Lab notes on a minibinder for a GFA family protein from Marivivens

The target is a GFA family protein from Marivivens, and the sequence below may be one domain of it. The binder is a 75-residue minibinder. Nothing here was measured in a laboratory: the structures and the effects on binding are all computational predictions.

Target sequence: MIEGQCLCGEVKFRFDGTPEYIAECNCGACRRYATLWAYGDHDTIEIEHGEMVVYFRNDKMLGFYSCAKCGCTTHWDGAEPGYRGRRAVNMRLAEPEDIKDIRIRHFDGRDTWTYLD

Starting binder sequence: GKEAVEAFLEENFGPPVPPPHLDDMSPKGLKKLHKRVYNFLKEQGVDLSGIDPKDYTPKSIREMVRIAREWVRSQ

Predicted complex (target, then binder):
């Protein structure tokens, strides 16, 4: 189990177990948010939070959530009916010691929509 | 055939790949991905008559994925 929190502590997450890898995506959104994603669902990822700021992309498939107080981007949730069960947490908010041995995969969300490794 | 389309969908759009929102891909990347998906599915016999082969948008790619998933289920 891996825990993380935003800078001010208002958002806290628990990831059940250890993900096989965490994903660094280079798409326009992810490179700006500077995130490391552990993918899961509402059974594997629990989030306690105060007020959030959410940003939806054009077709509203995903909502990107940031702490309204300190601005850390903490997670995304699927918003489209076919993807509402999916979510990811930003593992940059976990303690470095808790994630240091987890494989980082590089997803090319900018050009190919494939993992590079 | 069915098995080839299933493998293609799983490899390119199944977990652990993120949901195919595609909104933050480069325009060049969208064009290449659209061509790759369109050409593969057409080669497999999937009915893409409602798809403009030059509409290089995230929405068009997602529609092709939806069509392919339905096609697989009907086989």
């Amino acid at each position: 189990m891996i825990e993380g929190q935003c800078l001010c502590g208002e958002v806290k997450f628990r990831f059940d177990g250890t993900p096989e890898y965490i994903a660094e995506c280079n798409c326009g959104a992810c490179r700006r948010y500077a995130t490391l994603w552990a993918y899961g669902d509402h059974d594997t990822i629990e989030i306690e939070h105060g007020e959030m700021v959410v940003y939806f992309r054009n077709d509203k498939m995903l909502g990107f959530y940031s702490c309204a107080k300190c601005g850390c981007t903490t997670h995304w949730d699927g918003a489209e009916p076919g993807y509402r069960g999916r979510r990811a947490v930003n593992m940059r908010l976990a303690e470095p010691e808790d994630i240091k041995d987890i494989r980082i995969r590089h997803f090319d969300g900018r050009d190919t929509w494939t993992y590079l490794d | 055939g069915k098995e080839a389309v299933e493998a293609f969908l799983e490899e390119n759009f199944g977990p652990p790949v993120p949901p195919p929102h595609l909104d933050d891909m480069s325009p060049k990347g969208l064009k290449k991905l659209h061509k790759r998906v369109y050409n593969f599915l057409k080669e497999q016999g999937v009915d893409l008559s409602g798809i403009d082969p030059k509409d290089y948008t995230p929405k068009s790619i997602r529609e092709m994925v939806r069509i392919a998933r339905e096609w697989v289920r009907s086989q």

The target site is a mostly aromatic surface with charged residues around it. W113, F107, Y115, W76 and Y39 supply the rings, R57, R86 and R110 the positive charge, and D59 and D111 the negative charge. The starting binder meets it mainly with the long loop between its first two helices, roughly residues 16 to 26, with some help from helix 3. Each round made one swap in the parent, meaning the running best design, and a swap was carried forward only if it improved on that parent.

Round 1 was S26D. In the parent, S26 sat near the end of the binder's loop, where its side chain hydrogen-bonded to target D111 and to the backbone of target R110, and the two backbones also paired there. The swap is predicted to be strongly damaging, and the parent stayed as it was. The model could not place D26 reliably. A likely reason is charge: an aspartate here would bring a second negative group close to D111.

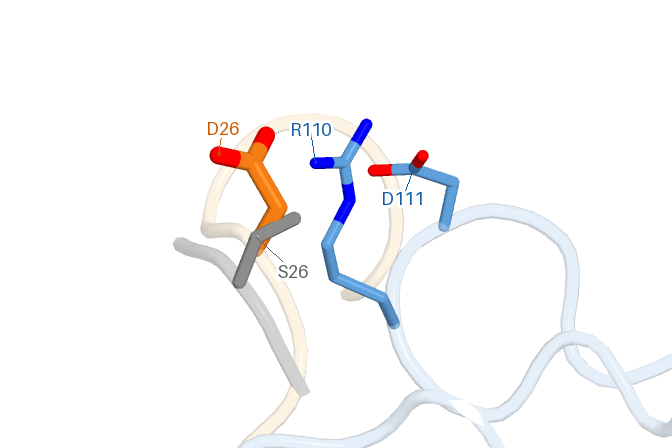
S26D, with the old side chain in gray, the new one in orange and target residues R110 and D111 in blue. In every panel, a dashed line is a polar contact in that particular model; the text follows the consensus of the predictions, so the two can differ.

Round 2 was D24R. Binder D24 formed a salt bridge with target R57, packed against C27, G28 and A29, and paired backbone to backbone with G28. Predicted binding is far weaker with arginine, so the swap was dropped. No dependable position emerged for R24. The swap replaces a negative partner of R57 with a positive one, which probably turns attraction into repulsion.

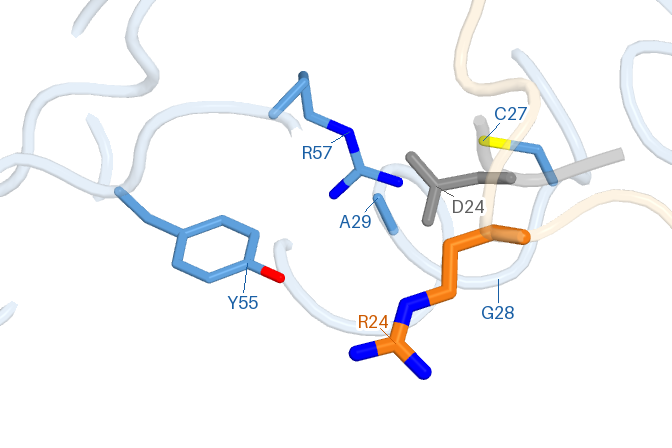
D24R, shown with target residues C27, G28, A29, Y55 and R57.

Round 3 was H21Y. Binder H21, in the middle of the loop, lay against target M61, L62 and W113. The swap is predicted to strengthen binding, and the design with Y21 became the parent. Y21 touched the same three residues, while binder P18 gained a contact with target Y39. The larger aromatic ring may simply suit this greasy surface better than histidine does.

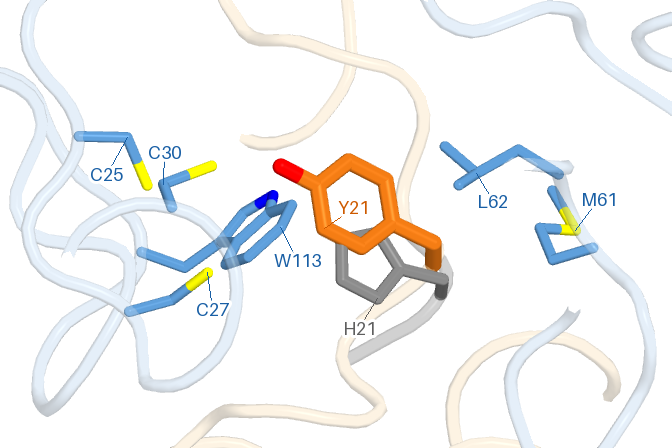
H21Y, shown with target residues C25, C27, C30, M61, L62 and W113.

Round 4 was P20I. Binder P20, next to the new tyrosine, rested on target M61 and Y83. The swap is predicted to be neutral, so the parent was kept. I20 made only slight contact with Y83 and W113. Binder P18 gained Y115 and the D23 side chain gained a hydrogen bond to the backbone of D59, but Y21 lost M61 and D23 lost its packing on R57. These gains and losses may roughly cancel.

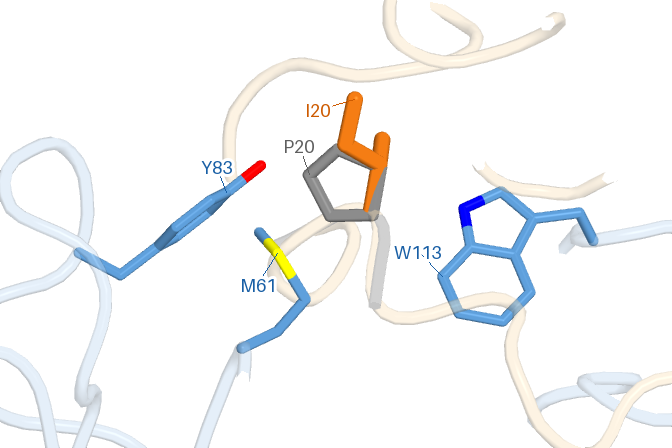
P20I, shown with target residues M61, Y83 and W113.

Round 5 was Y21S, at the position changed in round 3. Binder Y21 was packed on target M61, L62 and W113. The swap is predicted to be highly deleterious, and Y21 remained. S21 had no trustworthy placement. Serine is small and polar, so it probably cannot replace the broad contact of an aromatic ring.

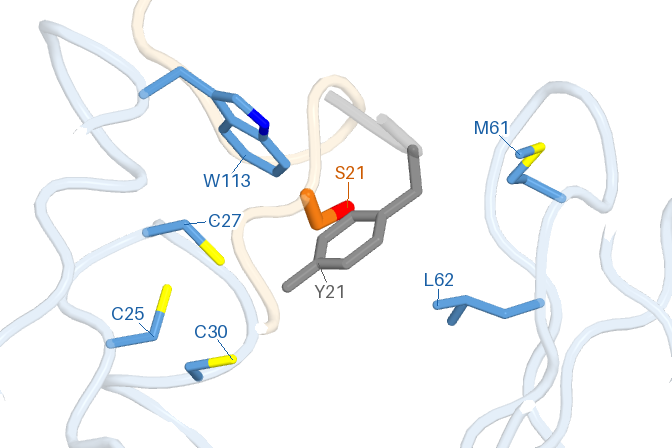
Y21S laid onto the earlier design's pose, shown with target residues C25, C27, C30, M61, L62 and W113.

Round 6 was L22M. Binder L22 packed on target W113. With methionine, predicted binding is weaker, and the parent did not change. M22 still packed on W113, though binder P16 lost its packing on Y115. Both side chains are nonpolar, and the contacts do not fully explain the loss.

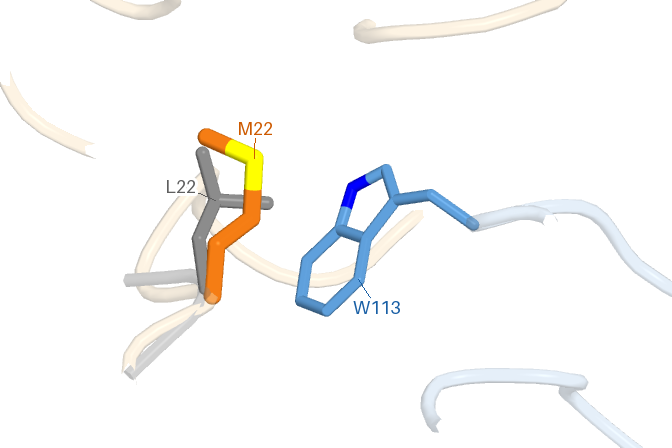
L22M, shown with target residue W113.

Round 7 moved to helix 2 with L33I. Binder L33 also packed on target W113. The swap is predicted to weaken binding, so leucine stayed. I33 kept the W113 contact, but P16 lost its packing on Y115 and P18 its packing on W113. Leucine and isoleucine match in size and polarity, so the cause is unclear beyond those two lost contacts.

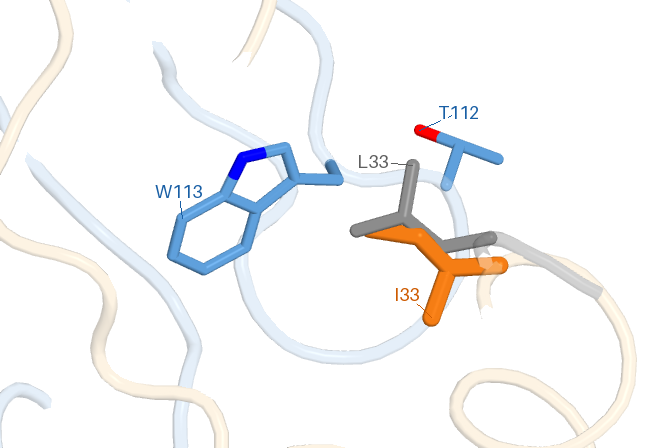
L33I, shown with target residues T112 and W113.

Round 8 was P20A. Binder P20 was again resting on target M61 and Y83. The swap is predicted to be deleterious, and the parent carried on unchanged. A20 packed on N58 and L62 and made a backbone hydrogen bond to N58. The N12 backbone also bonded to W113, and Y21 to W76. Against that, P18 lost W113, and P19 lost W76 and R86. The new polar contacts may not repay the lost packing.

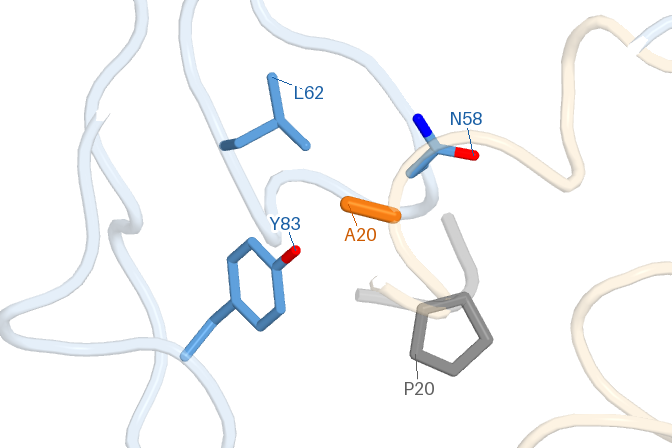
P20A, with the old binder laid onto the new pose, shown with target residues N58, L62 and Y83.

Round 9 was P18Y. Binder P18 sat among three target rings, Y39, F107 and W113. Tyrosine here is predicted to weaken binding, so proline was retained. Y18 packed on Y83 instead. The N12 backbone gained a bond to W113, and P20 gained a backbone bond to N58 and packing on L62. However, P16 lost its backbone bond to Y115, P19 lost R86 and Y21 lost M61. The bulkier side chain probably does not fit where the proline sat.

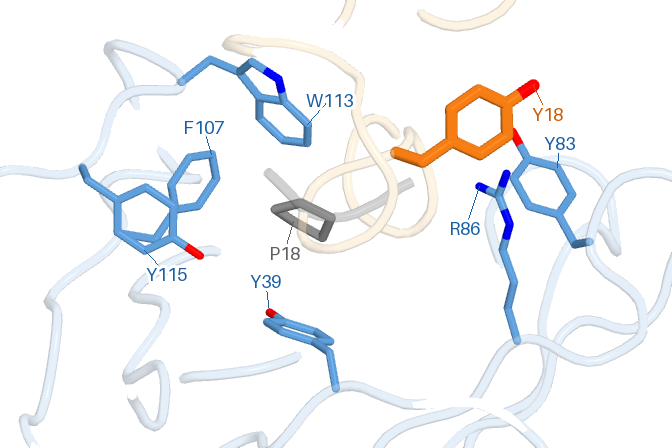
P18Y, shown with target residues Y39, Y83, R86, F107, W113 and Y115.

Round 10 was L22Y, which put an aromatic ring where L22 packed on target W113. The swap is predicted to be damaging, and the parent held. Y22 still packed on W113, but P18 lost W113, Y21 lost M61 and D23 lost its packing on R57. The added bulk may have disturbed its neighbors.

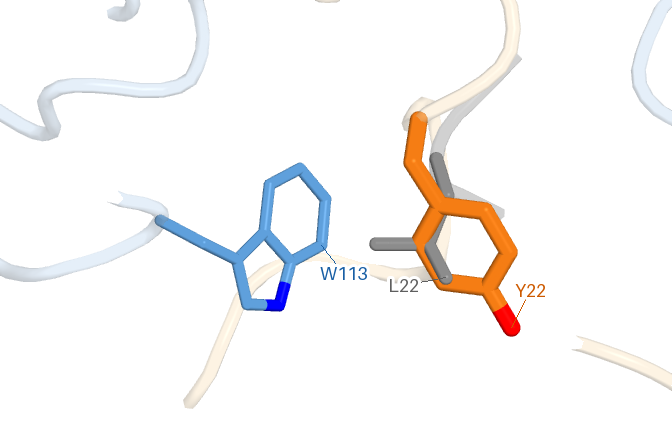
L22Y, shown with target residue W113.

Round 11 was P16D. Binder P16, at the start of the loop, packed on target Y21 and Y115 and made a backbone hydrogen bond to Y115. The swap is predicted to be advantageous, and D16 joined Y21 in the parent. The backbone bond to Y115 remained, a second formed to target Y21, and the aspartate side chain also bonded to target Y21. Elsewhere, the backbones of N12 and P15 bonded to W113 and R86, and the R69 side chain to Y83. A polar side chain can bond with a tyrosine in a way proline's cannot, which may account for part of the gain.

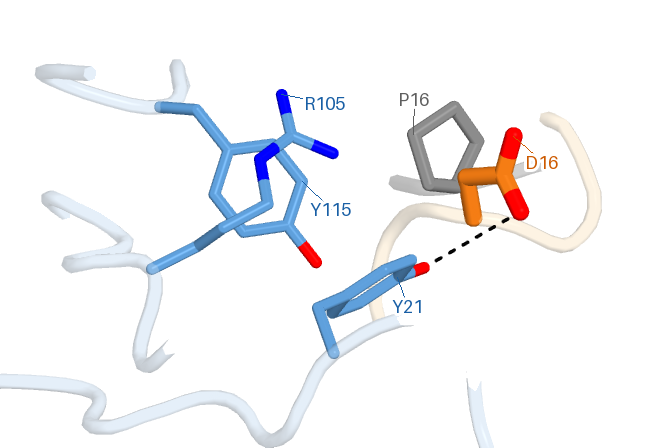
P16D, shown with target residues Y21, R105 and Y115.

Round 12 was P20I again, now in a parent carrying D16. Binder P20 still packed on target M61 and Y83. This time the swap is predicted to strengthen binding greatly, and I20 entered the parent. I20 packed on R57, L62, G63, F64 and W76. P15 gained packing on R86, and D16 on target Y21 and Y39, while D16 and V17 each lost a backbone bond and P18 lost F107. Isoleucine now had a largely nonpolar surface to cover, which probably helped. The same swap was neutral beside P16, so its value seems to depend on residue 16.

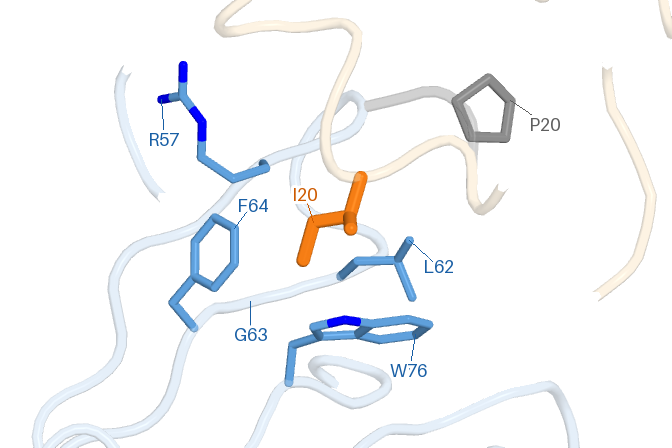
P20I, with the old binder laid onto the new pose, shown with target residues R57, L62, G63, F64 and W76.

Round 13 was D16L. In the new parent, binder D16 formed a salt bridge with target R86, hydrogen-bonded to target Y21, packed on Y21 and Y39, and kept its backbone bond to Y115. The swap is predicted to be severely damaging, and D16 stayed. L16 kept only backbone bonds, to target Y21 and Y115. P18 and P19 gained some ring contacts, but I20 lost R57. Leucine has no charge to offer R86, the likeliest reason for the drop.

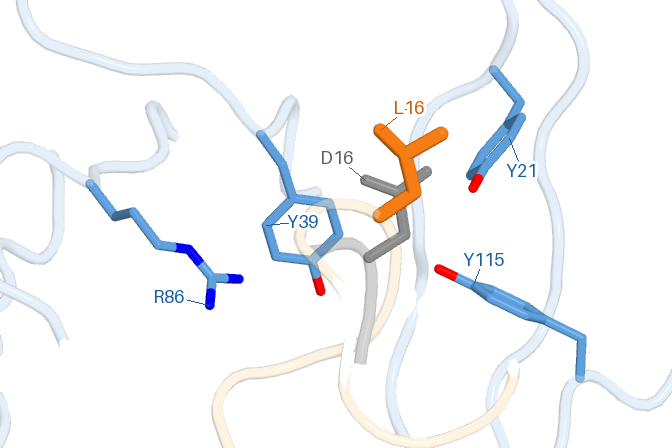
D16L, shown with target residues Y21, Y39, R86 and Y115.

Round 14 was Y21L. Binder Y21 was by now surrounded by target C25, C27, C30, W37, Y39, F64, F107 and W113, with hydrogen bonds to W37, Y39 and W76. Predicted binding is much weaker with leucine, so Y21 was kept. L21 packed only on R57 and F64, and D16 lost its salt bridge with R86. Leucine is greasy but has neither ring nor hydroxyl, so it probably cannot fill both of tyrosine's roles.

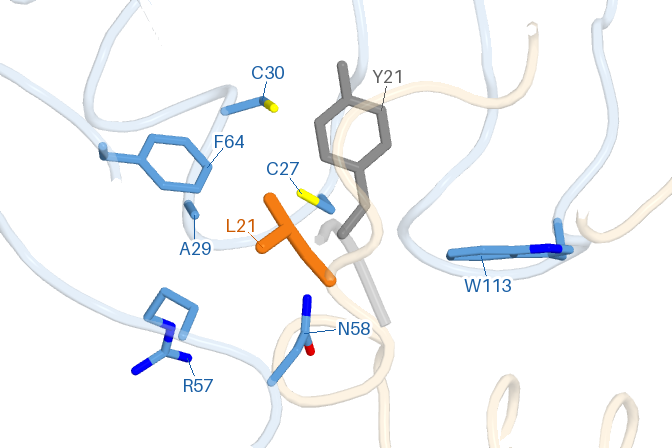
Y21L, shown with target residues C27, A29, C30, R57, N58, F64 and W113.

Round 15 was L22F, at the leucine packed on target W113. The swap is predicted to be very harmful, and leucine stayed. F22 kept W113 and added a backbone bond to N58, while P18 gained F107 and W113. Yet P15 lost its packing on R86, and D16 lost Y39 and its salt bridge with R86. Here too, the larger ring may have pushed the loop out of place.

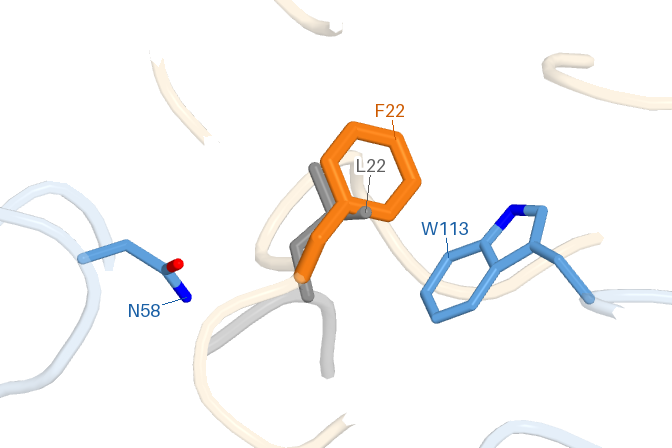
L22F, shown with target residues N58 and W113.

Round 16 was L22N, at the same leucine on target W113. Predicted binding is far weaker, and the parent was unchanged. N22 had only marginal contact with N58 and W113, and D16 again lost its salt bridge with R86, along with its packing on target Y21 and Y39. A polar amide is probably a poor match for the tryptophan.

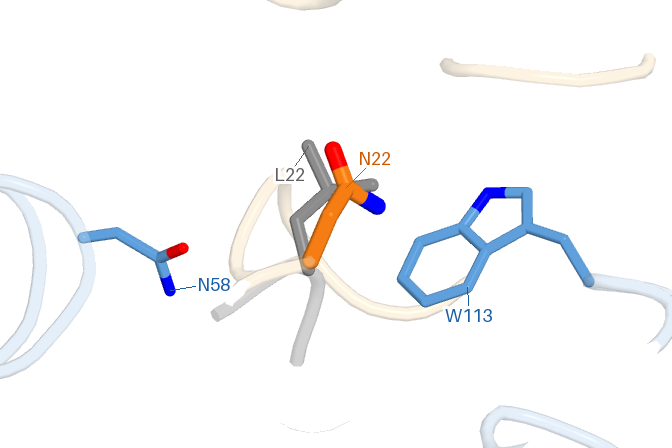
L22N, shown with target residues N58 and W113.

Round 17 was P15L. Binder P15, just after helix 1, packed on target R86 and made a backbone hydrogen bond to it. The swap is predicted to be strongly deleterious, so proline remained. L15 kept both contacts and added packing on R84, but D16 lost its salt bridge with R86 and its packing on target Y21 and Y39. The damage may therefore come through D16.

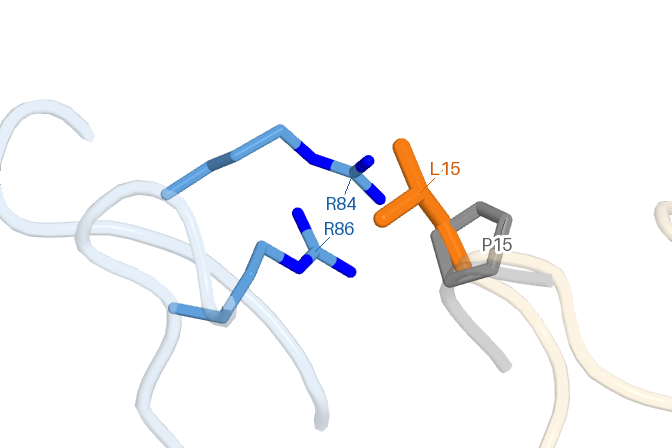
P15L, shown with target residues R84 and R86.

The best design overall was the parent from round 12, which carries P16D/P20I/H21Y and is predicted to bind far more strongly than the start.

Final binder sequence: GKEAVEAFLEENFGPDVPPIYLDDMSPKGLKKLHKRVYNFLKEQGVDLSGIDPKDYTPKSIREMVRIAREWVRSQ

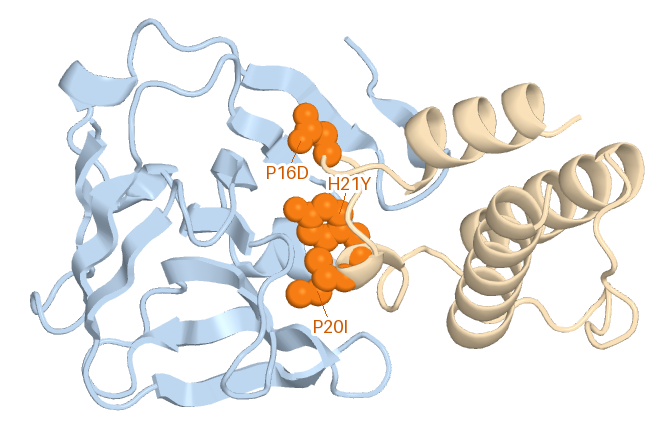
The whole final complex, with the target in pale blue, the binder in pale orange and the side chains that differ from the start as orange spheres.

For this target, the predictions favor a loop that puts a different kind of side chain at each position. Position 21 wants tyrosine, which improved on histidine and far outdid serine and leucine; in the final model it sits among the target's cysteines and rings. Position 16 wants an acid near target Y21 and R86: aspartate improved on proline, and leucine was much worse than aspartate. Position 20 favors isoleucine, but clearly so only with D16 in place, and alanine was worse than proline.

Position 22 wants leucine against W113. Methionine and tyrosine were worse, and phenylalanine and asparagine much worse, so greasiness alone is not enough. L33, P18 and P15 are also best left alone, though each was tested with one swap only. At the far end of the loop, D24 suits R57 and S26 suits R110 and D111. The things to avoid are a positive charge facing R57, an added negative charge beside D111, and extra bulk at positions 18 and 22.